The target is a probable nicotinate-nucleotide adenylyltransferase from a Rhodothermaceae bacterium. The site is a surface of loops and neighboring helices, mixing polar, charged and aromatic side chains, and the design facing it is a helical minibinder of 64 residues.

Target sequence: MHPMKVGIFGGSFNPPHIAHSIVAETIRSQFNLDVVLWVPTYAPPHKSTIQLTPYKYRLGMVRAAVAEHSFFQVSDIEKTLDSPTYTIRMLGALRKRYPDAEFNLVLGGDSLAYFDTWTQPEEIAKEVKLLVYPRMNYPVTYTALALPDYLSGRVEFADAPVMSLSAEYIRKRIFEEKSVRYLILESVREYINEHRLYKDKTRTENHFRLR

Starting binder: MDKYERLLLDVVFEDDGDAILDLFEENPEDREEIVELVRKAVGTGSAEPEIYRALRYLEEKLAQ

Folding the sequences together gives this model.
């Protein structure tokens, strides 16, 4: 009997979009994962001049995005953690729910390039394999050559396409009432419309430009 | 200091690289602090590509 292979796909998902789906499916298929857990980050609103997209909506959008994929599930595990939520603490909480699973952390080449800045990166590397998808300006050959010793044997590279689609681009198009067809799943677009997300409140254009 | 730290965490969770750039440009006396705080914020492990692109740019500007 071998352990369940779990992919852990963290992100803000603000909103989830087609590039997230492509990465998740490509990695699931390539590495024969039994499930990919989409784990939205938890950042409860605090006193701030910035209006954050609330966690409940990001969780709802991810649920809409993955509803029809039999290998994808959504985890609300970060809601159980103190803020700010760190990957090492999230992994510890997930281990309690999946005591015998093989954990595989999904991250982009850009995340890998800054992995040494993460909290307890060596402890993370003991807990998971890193499954790395390519990002523009972070080619897999380059990152493989630059890995620190503690990542030796812990990193595998996915053959996903390089994509530059961003949630910020999508949020701006929605605010400007432009089409996001094919950029996000229809179920996510319907959820966004139902809850009036990303309308009339853009922090990028007005509320983030401090004097 | 806590103003920048909280603001940058919020910005990272909202994938707003342009806000990071604006903060950096508008506060030249605090640039090293801002870059350090962005690096701390990405250390949560949840930053999106726009944030990494902004951080890379800021590190390059600071090195000049």
């Amino acid at each position: 009997m071998h352990p369940m292979k779990v992919g852990i796909f963290g992100g803000s998902f603000n909103p989830p979009h087609i590039a997230h789906s492509i990465v998740a499916e490509t990695i699931r298929s390539q590495f024969n994962l039994d499930v990919v857990l989409w784990v939205p980050t938890y950042a409860p609103p605090h006193k701030s001049t910035i209006q954050l997209t609330p966690y409940k909506y990001r969780l709802g959008m991810v649920r809409a995005a993955v509803a029809e994929h039999s290998f994808f599930q959504v985890s609300d595990i970060e809601k159980t953690l103190d803020s700010p939520t760190y990957t090492i603490r999230m992994l510890g909480a997930l281990r309690k729910r999946y005591p015998d699973a093989e954990f595989n952390l999904v991250l982009g080449g850009d995340s890998l390039a800054y992995f040494d800045t993460w909290t307890q990166p060596e402890e993370i590397a003991k807990e998971v394999k890193l499954l790395v998808y390519p990002r523009m300006n972070y080619p897999v050959t380059y990152t493989a050559l630059a890995l620190p010793d503690y990542l030796s044997g812990r990193v595998e590279f996915a053959d996903a396409p390089v994509m530059s689609l961003s949630a910020e681009y999508i949020r701006k198009r929605i605010f400007e009432e432009k089409s996001v067809r094919y950029l996000i799943l229809e179920s996510v677009r319907e959820y966004i419309n139902e809850h009036r997300l990303y309308k009339d409140k853009t922090r990028t254009e007005n509320h983030f430009r401090l004097r | 200091m806590d103003k920048y730290e909280r603001l940058l965490l919020d910005v990272v969770f909202e994938d707003d690289g342009d806000a990071i750039l604006d903060l950096f440009e508008e506060n030249p006396e605090d640039r090293e602090e801002i870059v350090e705080l962005v690096r701390k914020a990405v250390g949560t492990g949840s930053a999106e590509p726009e944030i990494y692109r902004a951080l890379r740019y800021l590190e390059e500007k600071l090195a000049q």

All structures and binding effects here come from computation, not measurement. Each trial mutates the incumbent, the best design so far, and only improvements are carried forward.

How is predicted binding affected by D18E? It isn't, really. Binder D18, in helix 2, sits near the like charge of target E168, while the longer glutamate just grazes target R209. The charge is unchanged, and the starting design remains the incumbent.

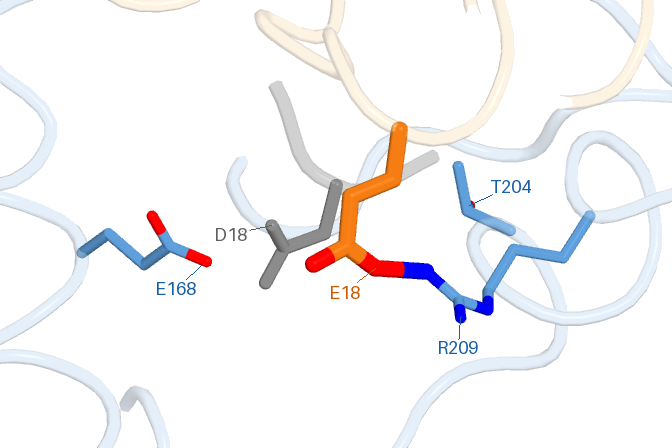
D18E beside target E168, T204 and R209, with the old side chain gray, the new one orange and target residues blue. These views use one predicted model apiece and draw its polar contacts as dashes; only those that persist from model to model count as bonds in the text.

With L7M/D22E, is modelled binding tightened or loosened? Seemingly neither. In helix 1, binder L7 rests on target I50 and L210, whereas methionine rests on target F208. In helix 2, either acid at position 22 forms a salt bridge with target R209. This looks like an even trade, and neither mutation is kept.

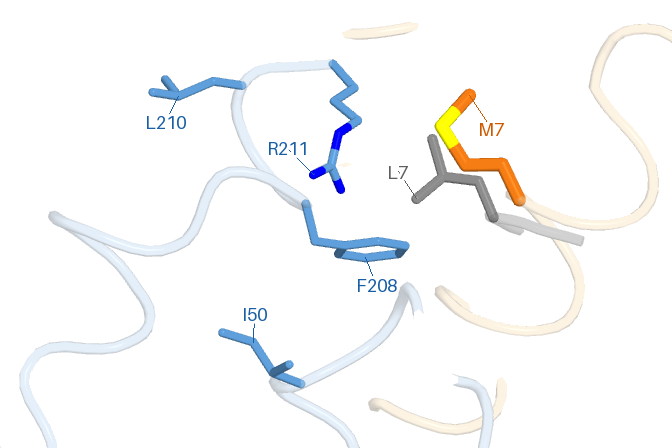
L7M with target I50, F208, L210 and R211.

Does the D16L/A19K/R56D variant represent an improvement in predicted binding? No, a regression. Leucine at loop position 16 removes an acid near target E168 and meets target I50 and H207. However, lysine at 19 gives up alanine's contact with target F208. In helix 4, aspartate at 56 trades a hydrogen bond to the target's N137 backbone for bonds to its Y114 and Y138, while binder E14, D15 and E59 lose hydrogen bonds. No single mutation can be blamed.

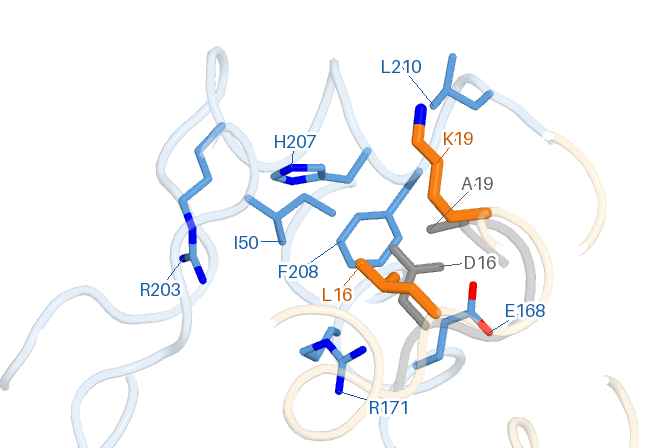
D16L and A19K with target I50, E168, H207, F208 and L210.

Does E14T/V42W cost us anything in predicted binding? Yes, a great deal. Binder E14, in helix 1, touches target L52, hydrogen-bonds to its backbone and pairs with target R203, while binder V42, in helix 3, only brushes target T117 and W118. The variant cannot be placed reliably on the target, so there are no new contacts to explain the loss.

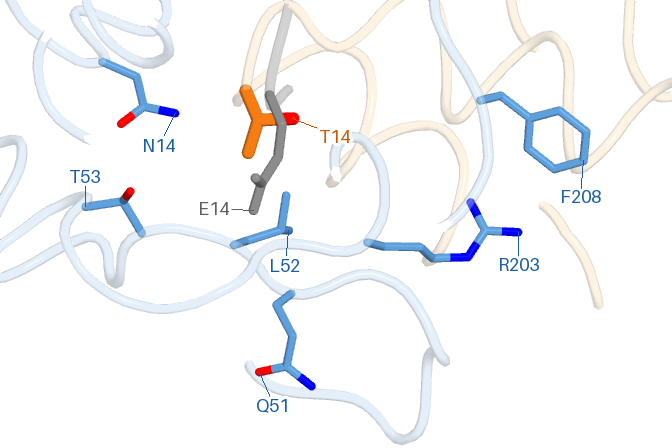
E14T with target N14, Q51, L52 and R203.

After R6E/S46Q, does computed binding go down? No, it stays about level. Glutamine at loop position 46 keeps serine's contact with target T41, reaches target Y86 and hydrogen-bonds to target E78 and T85. Meanwhile, glutamate at 6 loses arginine's contact with target H46. A gain and a loss may be cancelling, and the incumbent stands.

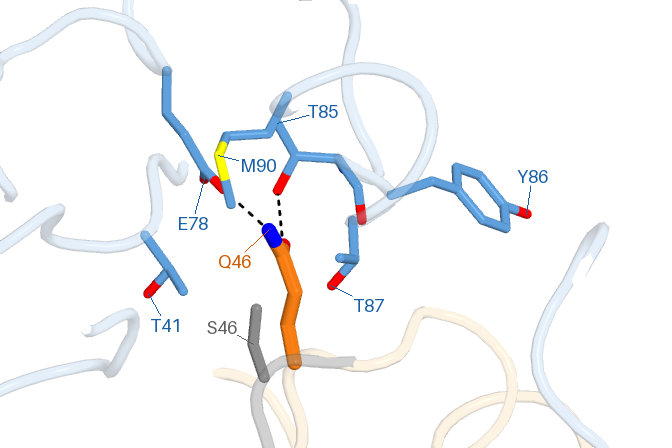
S46Q with target T41, E78, T85 and Y86.

How does predicted binding respond to D10V/R39T? Hardly at all. Binder D10 lies against target I50 and L52, but valine, though more hydrophobic, only skims target F208. Threonine at 39, in helix 3, settles against target T117, which arginine scarcely reaches. Neither mutation goes forward.

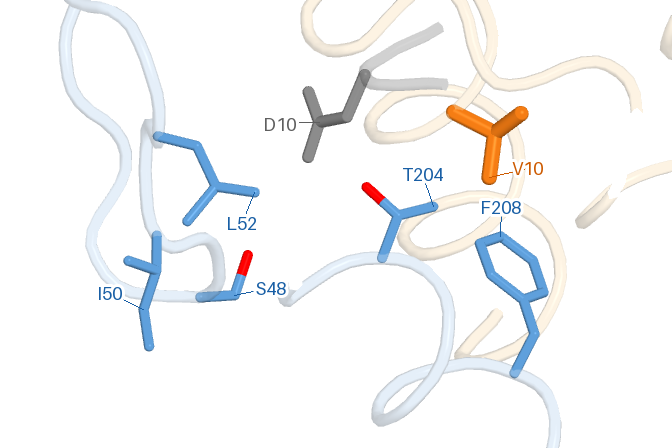
D10V with target S48, I50, L52 and F208.

With T44Y/Y52T, is the modelled interaction tighter or looser? Much looser, by the look of it. Tyrosine at 44, in helix 3, still touches target Y86 and adds target P84, but the backbone-to-backbone hydrogen bond with target T87 is gone. In helix 4, binder Y52 lies across target D110, S111 and Y114; the smaller threonine hydrogen-bonds to D110 but loses S111. Disturbed backbone pairing, the missing ring or both could be responsible.

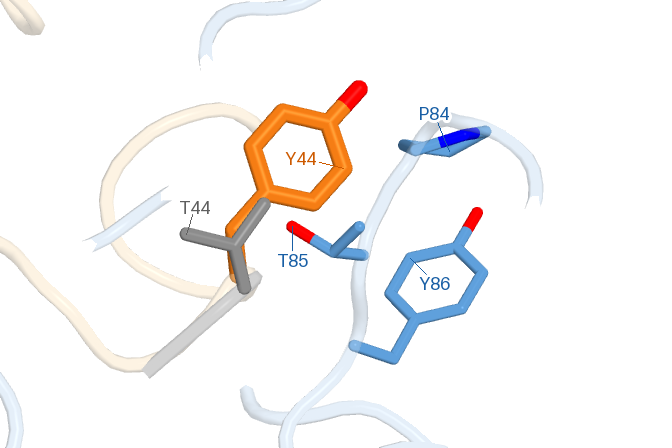
T44Y with target P84, T85 and Y86.

Is E26Q an improvement in predicted binding? No, it is neither better nor worse. Binder E26, in helix 2, only brushes target R209, L210 and R211, and glutamine does no more against target F208. With so little contact, the charge probably matters little.

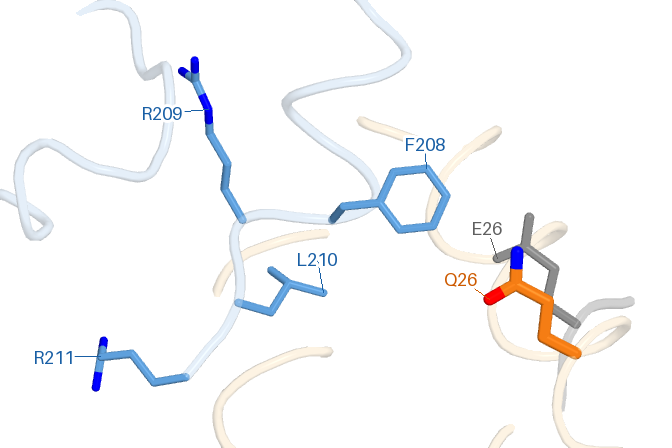
E26Q with target F208, R209, L210 and R211.

Do we give up any predicted binding with F13Y/E14R/R39P? Yes, binding is lost. Tyrosine at 13 keeps phenylalanine's contact with target A43 but loses target T41. Arginine at 14 abandons target L52, R171 and R203 to lie against target Q51, and proline at 39 engages target T117. A positive charge near target arginines may be unwelcome, and proline can strain a helix, but this trial cannot separate the causes.

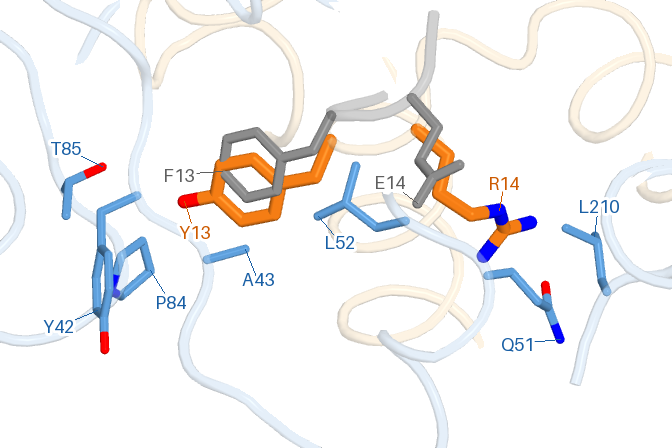
E14R and F13Y with target Y42, A43, Q51, L52 and T85.

Does computed binding fall after E14A/G17S? No, it rises instead, and this variant becomes the incumbent. Alanine at 14 forfeits the salt bridge to target R203 but still touches target L52, and its backbone hydrogen-bonds to target N14. In helix 2, where glycine hardly meets target E168, binder S17 bonds to it through both side chain and backbone, and the backbone of binder D18 joins in.

The start of a helix has free backbone NH groups that suit a carboxylate, so the target's acid may have found a good seat. It also no longer crowds the like charge of binder E50. The credit belongs to the two mutations jointly, though glutamate at 14 is evidently dispensable here.

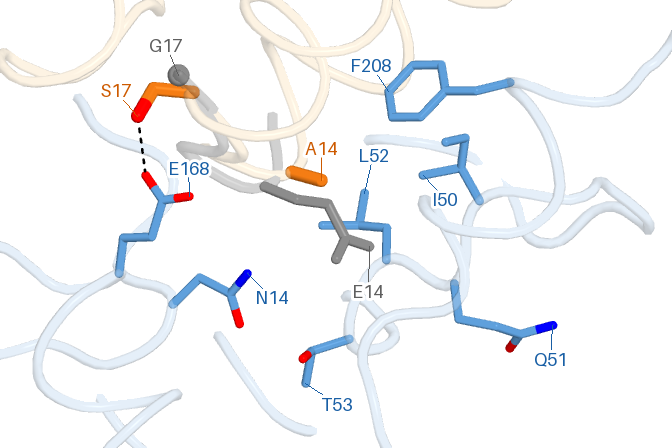
E14A and G17S with target N14, L52 and E168.

What does E48T do to predicted binding? It weakens it. In the incumbent, binder E48 reaches from a loop to hydrogen-bond with the backbone of target S12 and F13 and the side chains of target S12 and H20. Threonine only grazes S12, and binder A14 and D18 lose backbone bonds as well. It seems too short, and lacks the carboxylate, to serve this cluster of donors, so E48 stays.

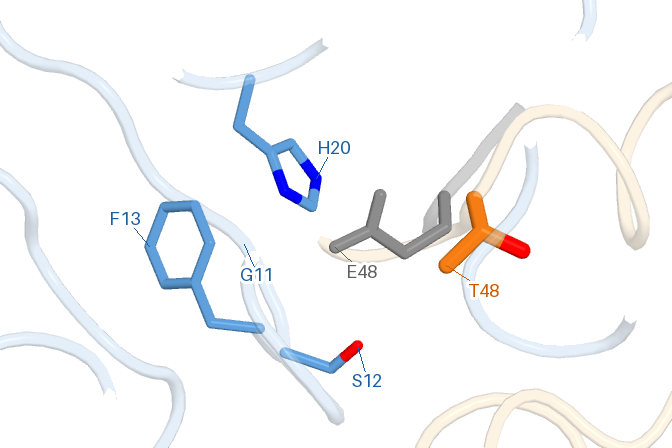
E48T with target G11, S12, F13 and H20.

With F13Y alone, is modelled binding tightened or loosened? Tightened, by the look of it, and the mutation joins the incumbent. Binder F13, in helix 1, leans on target T41. Tyrosine spreads across target T41, Y42 and A43, hydrogen-bonds to the side chain and backbone of target T85, and bonds through its own backbone to target S12.

The added hydroxyl plausibly anchors the ring in a partly polar patch, outweighing a lost salt bridge between binder D15 and target R171. This same mutation is part of the losing F13Y/E14R/R39P, which shows why a combination's result is no verdict on each member.

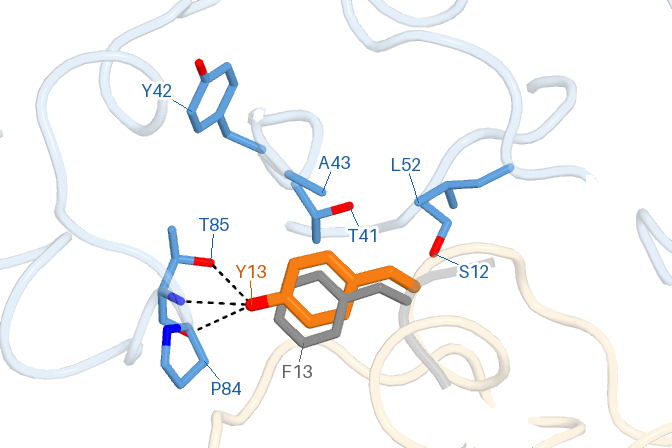
F13Y with target S12, T41, Y42, A43 and T85.

Does the P49H variant improve predicted binding? No, it is a step back. Binder P49, early in helix 4, rests against target R135. Histidine keeps that contact and adds hydrogen bonds to target D110 and R135, yet binder Y13 and A14 lose their backbone bonds to target S12 and R171. Replacing the compact, rigid proline may shift the binder enough to cost more than the new bonds repay.

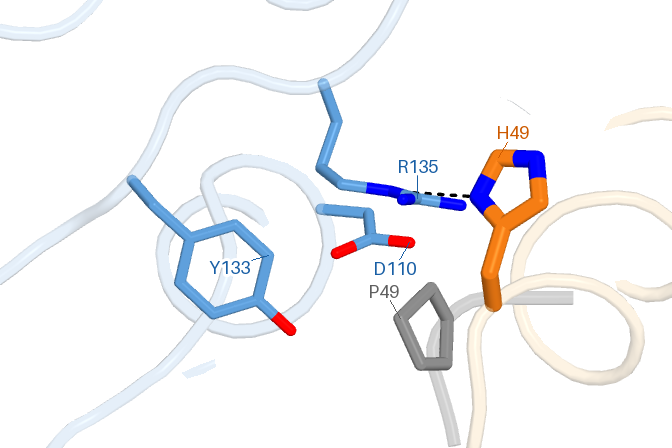
P49H with target D110, Y133 and R135.

Does E26Q, made on the present incumbent, cost us anything? No, predicted binding holds. Binder E26 now lies against target F208 and R209, whereas glutamine finds no lasting partner, and the salt bridge from binder D30 to target R211 also goes. These contacts appear to contribute little, and the incumbent is unchanged.

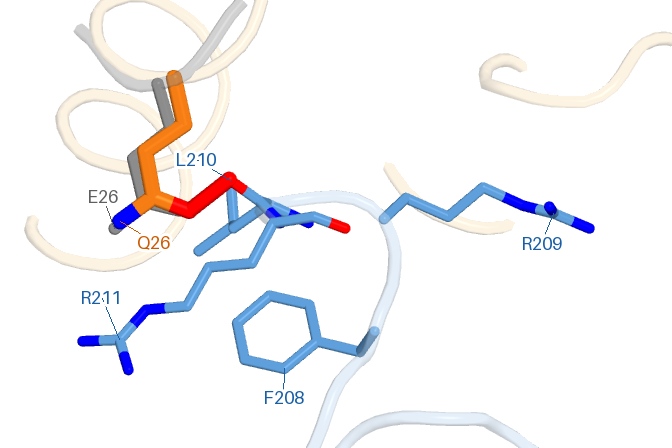
E26Q beside target residues F208 through R211.

After D2K, does computed binding drop? No, it stays about level. Position 2, near the binder's amino terminus, makes no consistent target contact as either aspartate or lysine, which probably explains why reversing its charge is tolerated. The mutation is not kept.

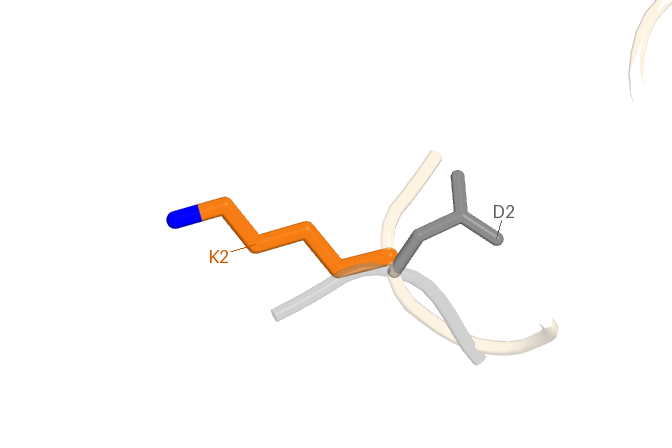
D2K, with no target residue close enough to be drawn.

How is predicted binding affected by D18E/I20L/L58I? Positively, and all three enter the incumbent. Binder E18 keeps aspartate's backbone bond to target E168 and remains near that like charge. Positions 20 and 58, in helices 2 and 4, have no lasting target contact before or after. Elsewhere, binder M1 meets target P84 and binder Y4 bonds to the backbone of target L210 and R211, while contacts with target W118, Y138 and F208 are lost. The binder's helices may pack differently, but the mutated residues' own contacts do not explain the gain.

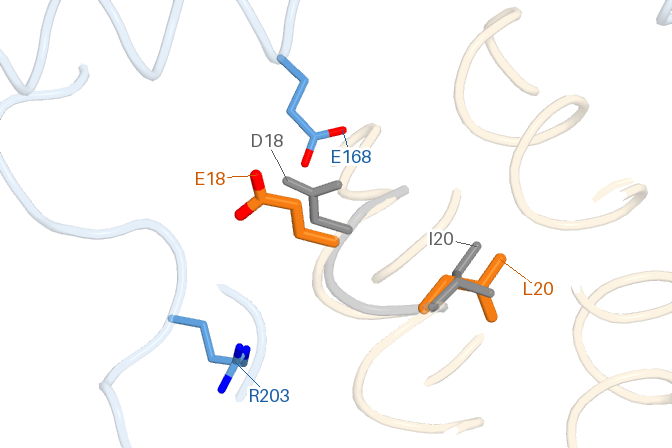
D18E and I20L with target E168 and R203.

With V12S, does modelled binding tighten or loosen? It appears to loosen greatly. Binder V12, in helix 1, only brushes the target's S12, and the serine replacing it only brushes target P84, so direct contacts explain little. Binder M1 loses target P84 and binder Y4 loses its hydrogen bonds, while binder L7 and L9 find new contacts. Perhaps the hydrophobic valine holds helix 1 in position in a way a small polar residue cannot.

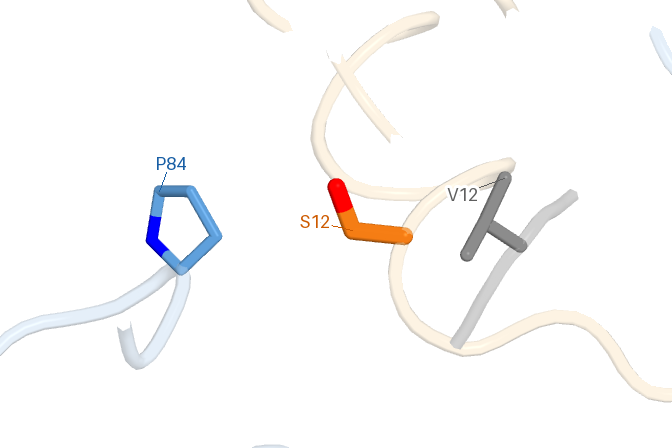
V12S with target P84, the old binder laid onto the new pose.

The best design overall therefore carries F13Y/E14A/G17S/D18E/I20L/L58I. It is predicted to bind far better than the start, with a confidently modelled interface.

Final binder: MDKYERLLLDVVYADDSEALLDLFEENPEDREEIVELVRKAVGTGSAEPEIYRALRYIEEKLAQ

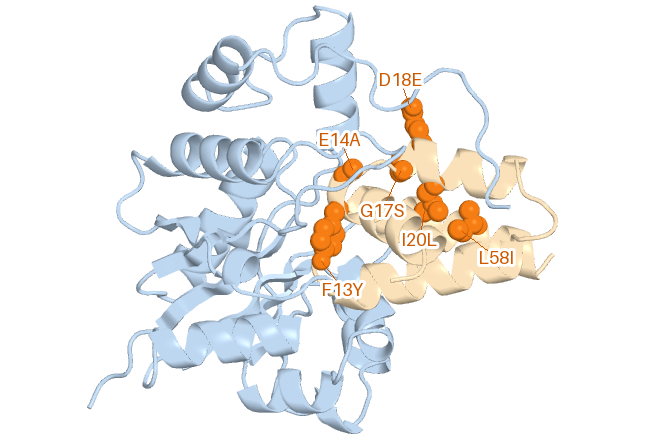
The whole final complex, with the target pale blue, the binder pale orange and side chains that differ from the start as orange spheres.

So what does this target want from a binder? The predictions most clearly favor tyrosine at binder position 13, covering target T41 to A43 and bonding to target T85, and glutamate at 48, reaching the donors of target S12, F13 and H20. They also prefer proline to histidine at 49, against target R135, and strongly prefer valine to serine at 12, despite its slight contact.

Other preferences rest on combined mutations. Alanine at 14 with serine at 17 is favored, placing a small side chain by target L52 and hydrogen-bond donors by target E168, as is the trio of binder E18, L20 and I58. Threonine at 44, whose backbone pairs with target T87, and tyrosine at 52, against target D110, S111 and Y114, are best kept, since replacing both is predicted to be very costly.

Binder positions 2 and 26 look forgiving. What the predictions discourage is shortening the side chain at 48, adding hydrogen bonds in one place at the expense of backbone bonds elsewhere, and assuming that a hydrophobic residue is expendable because it hardly meets the target.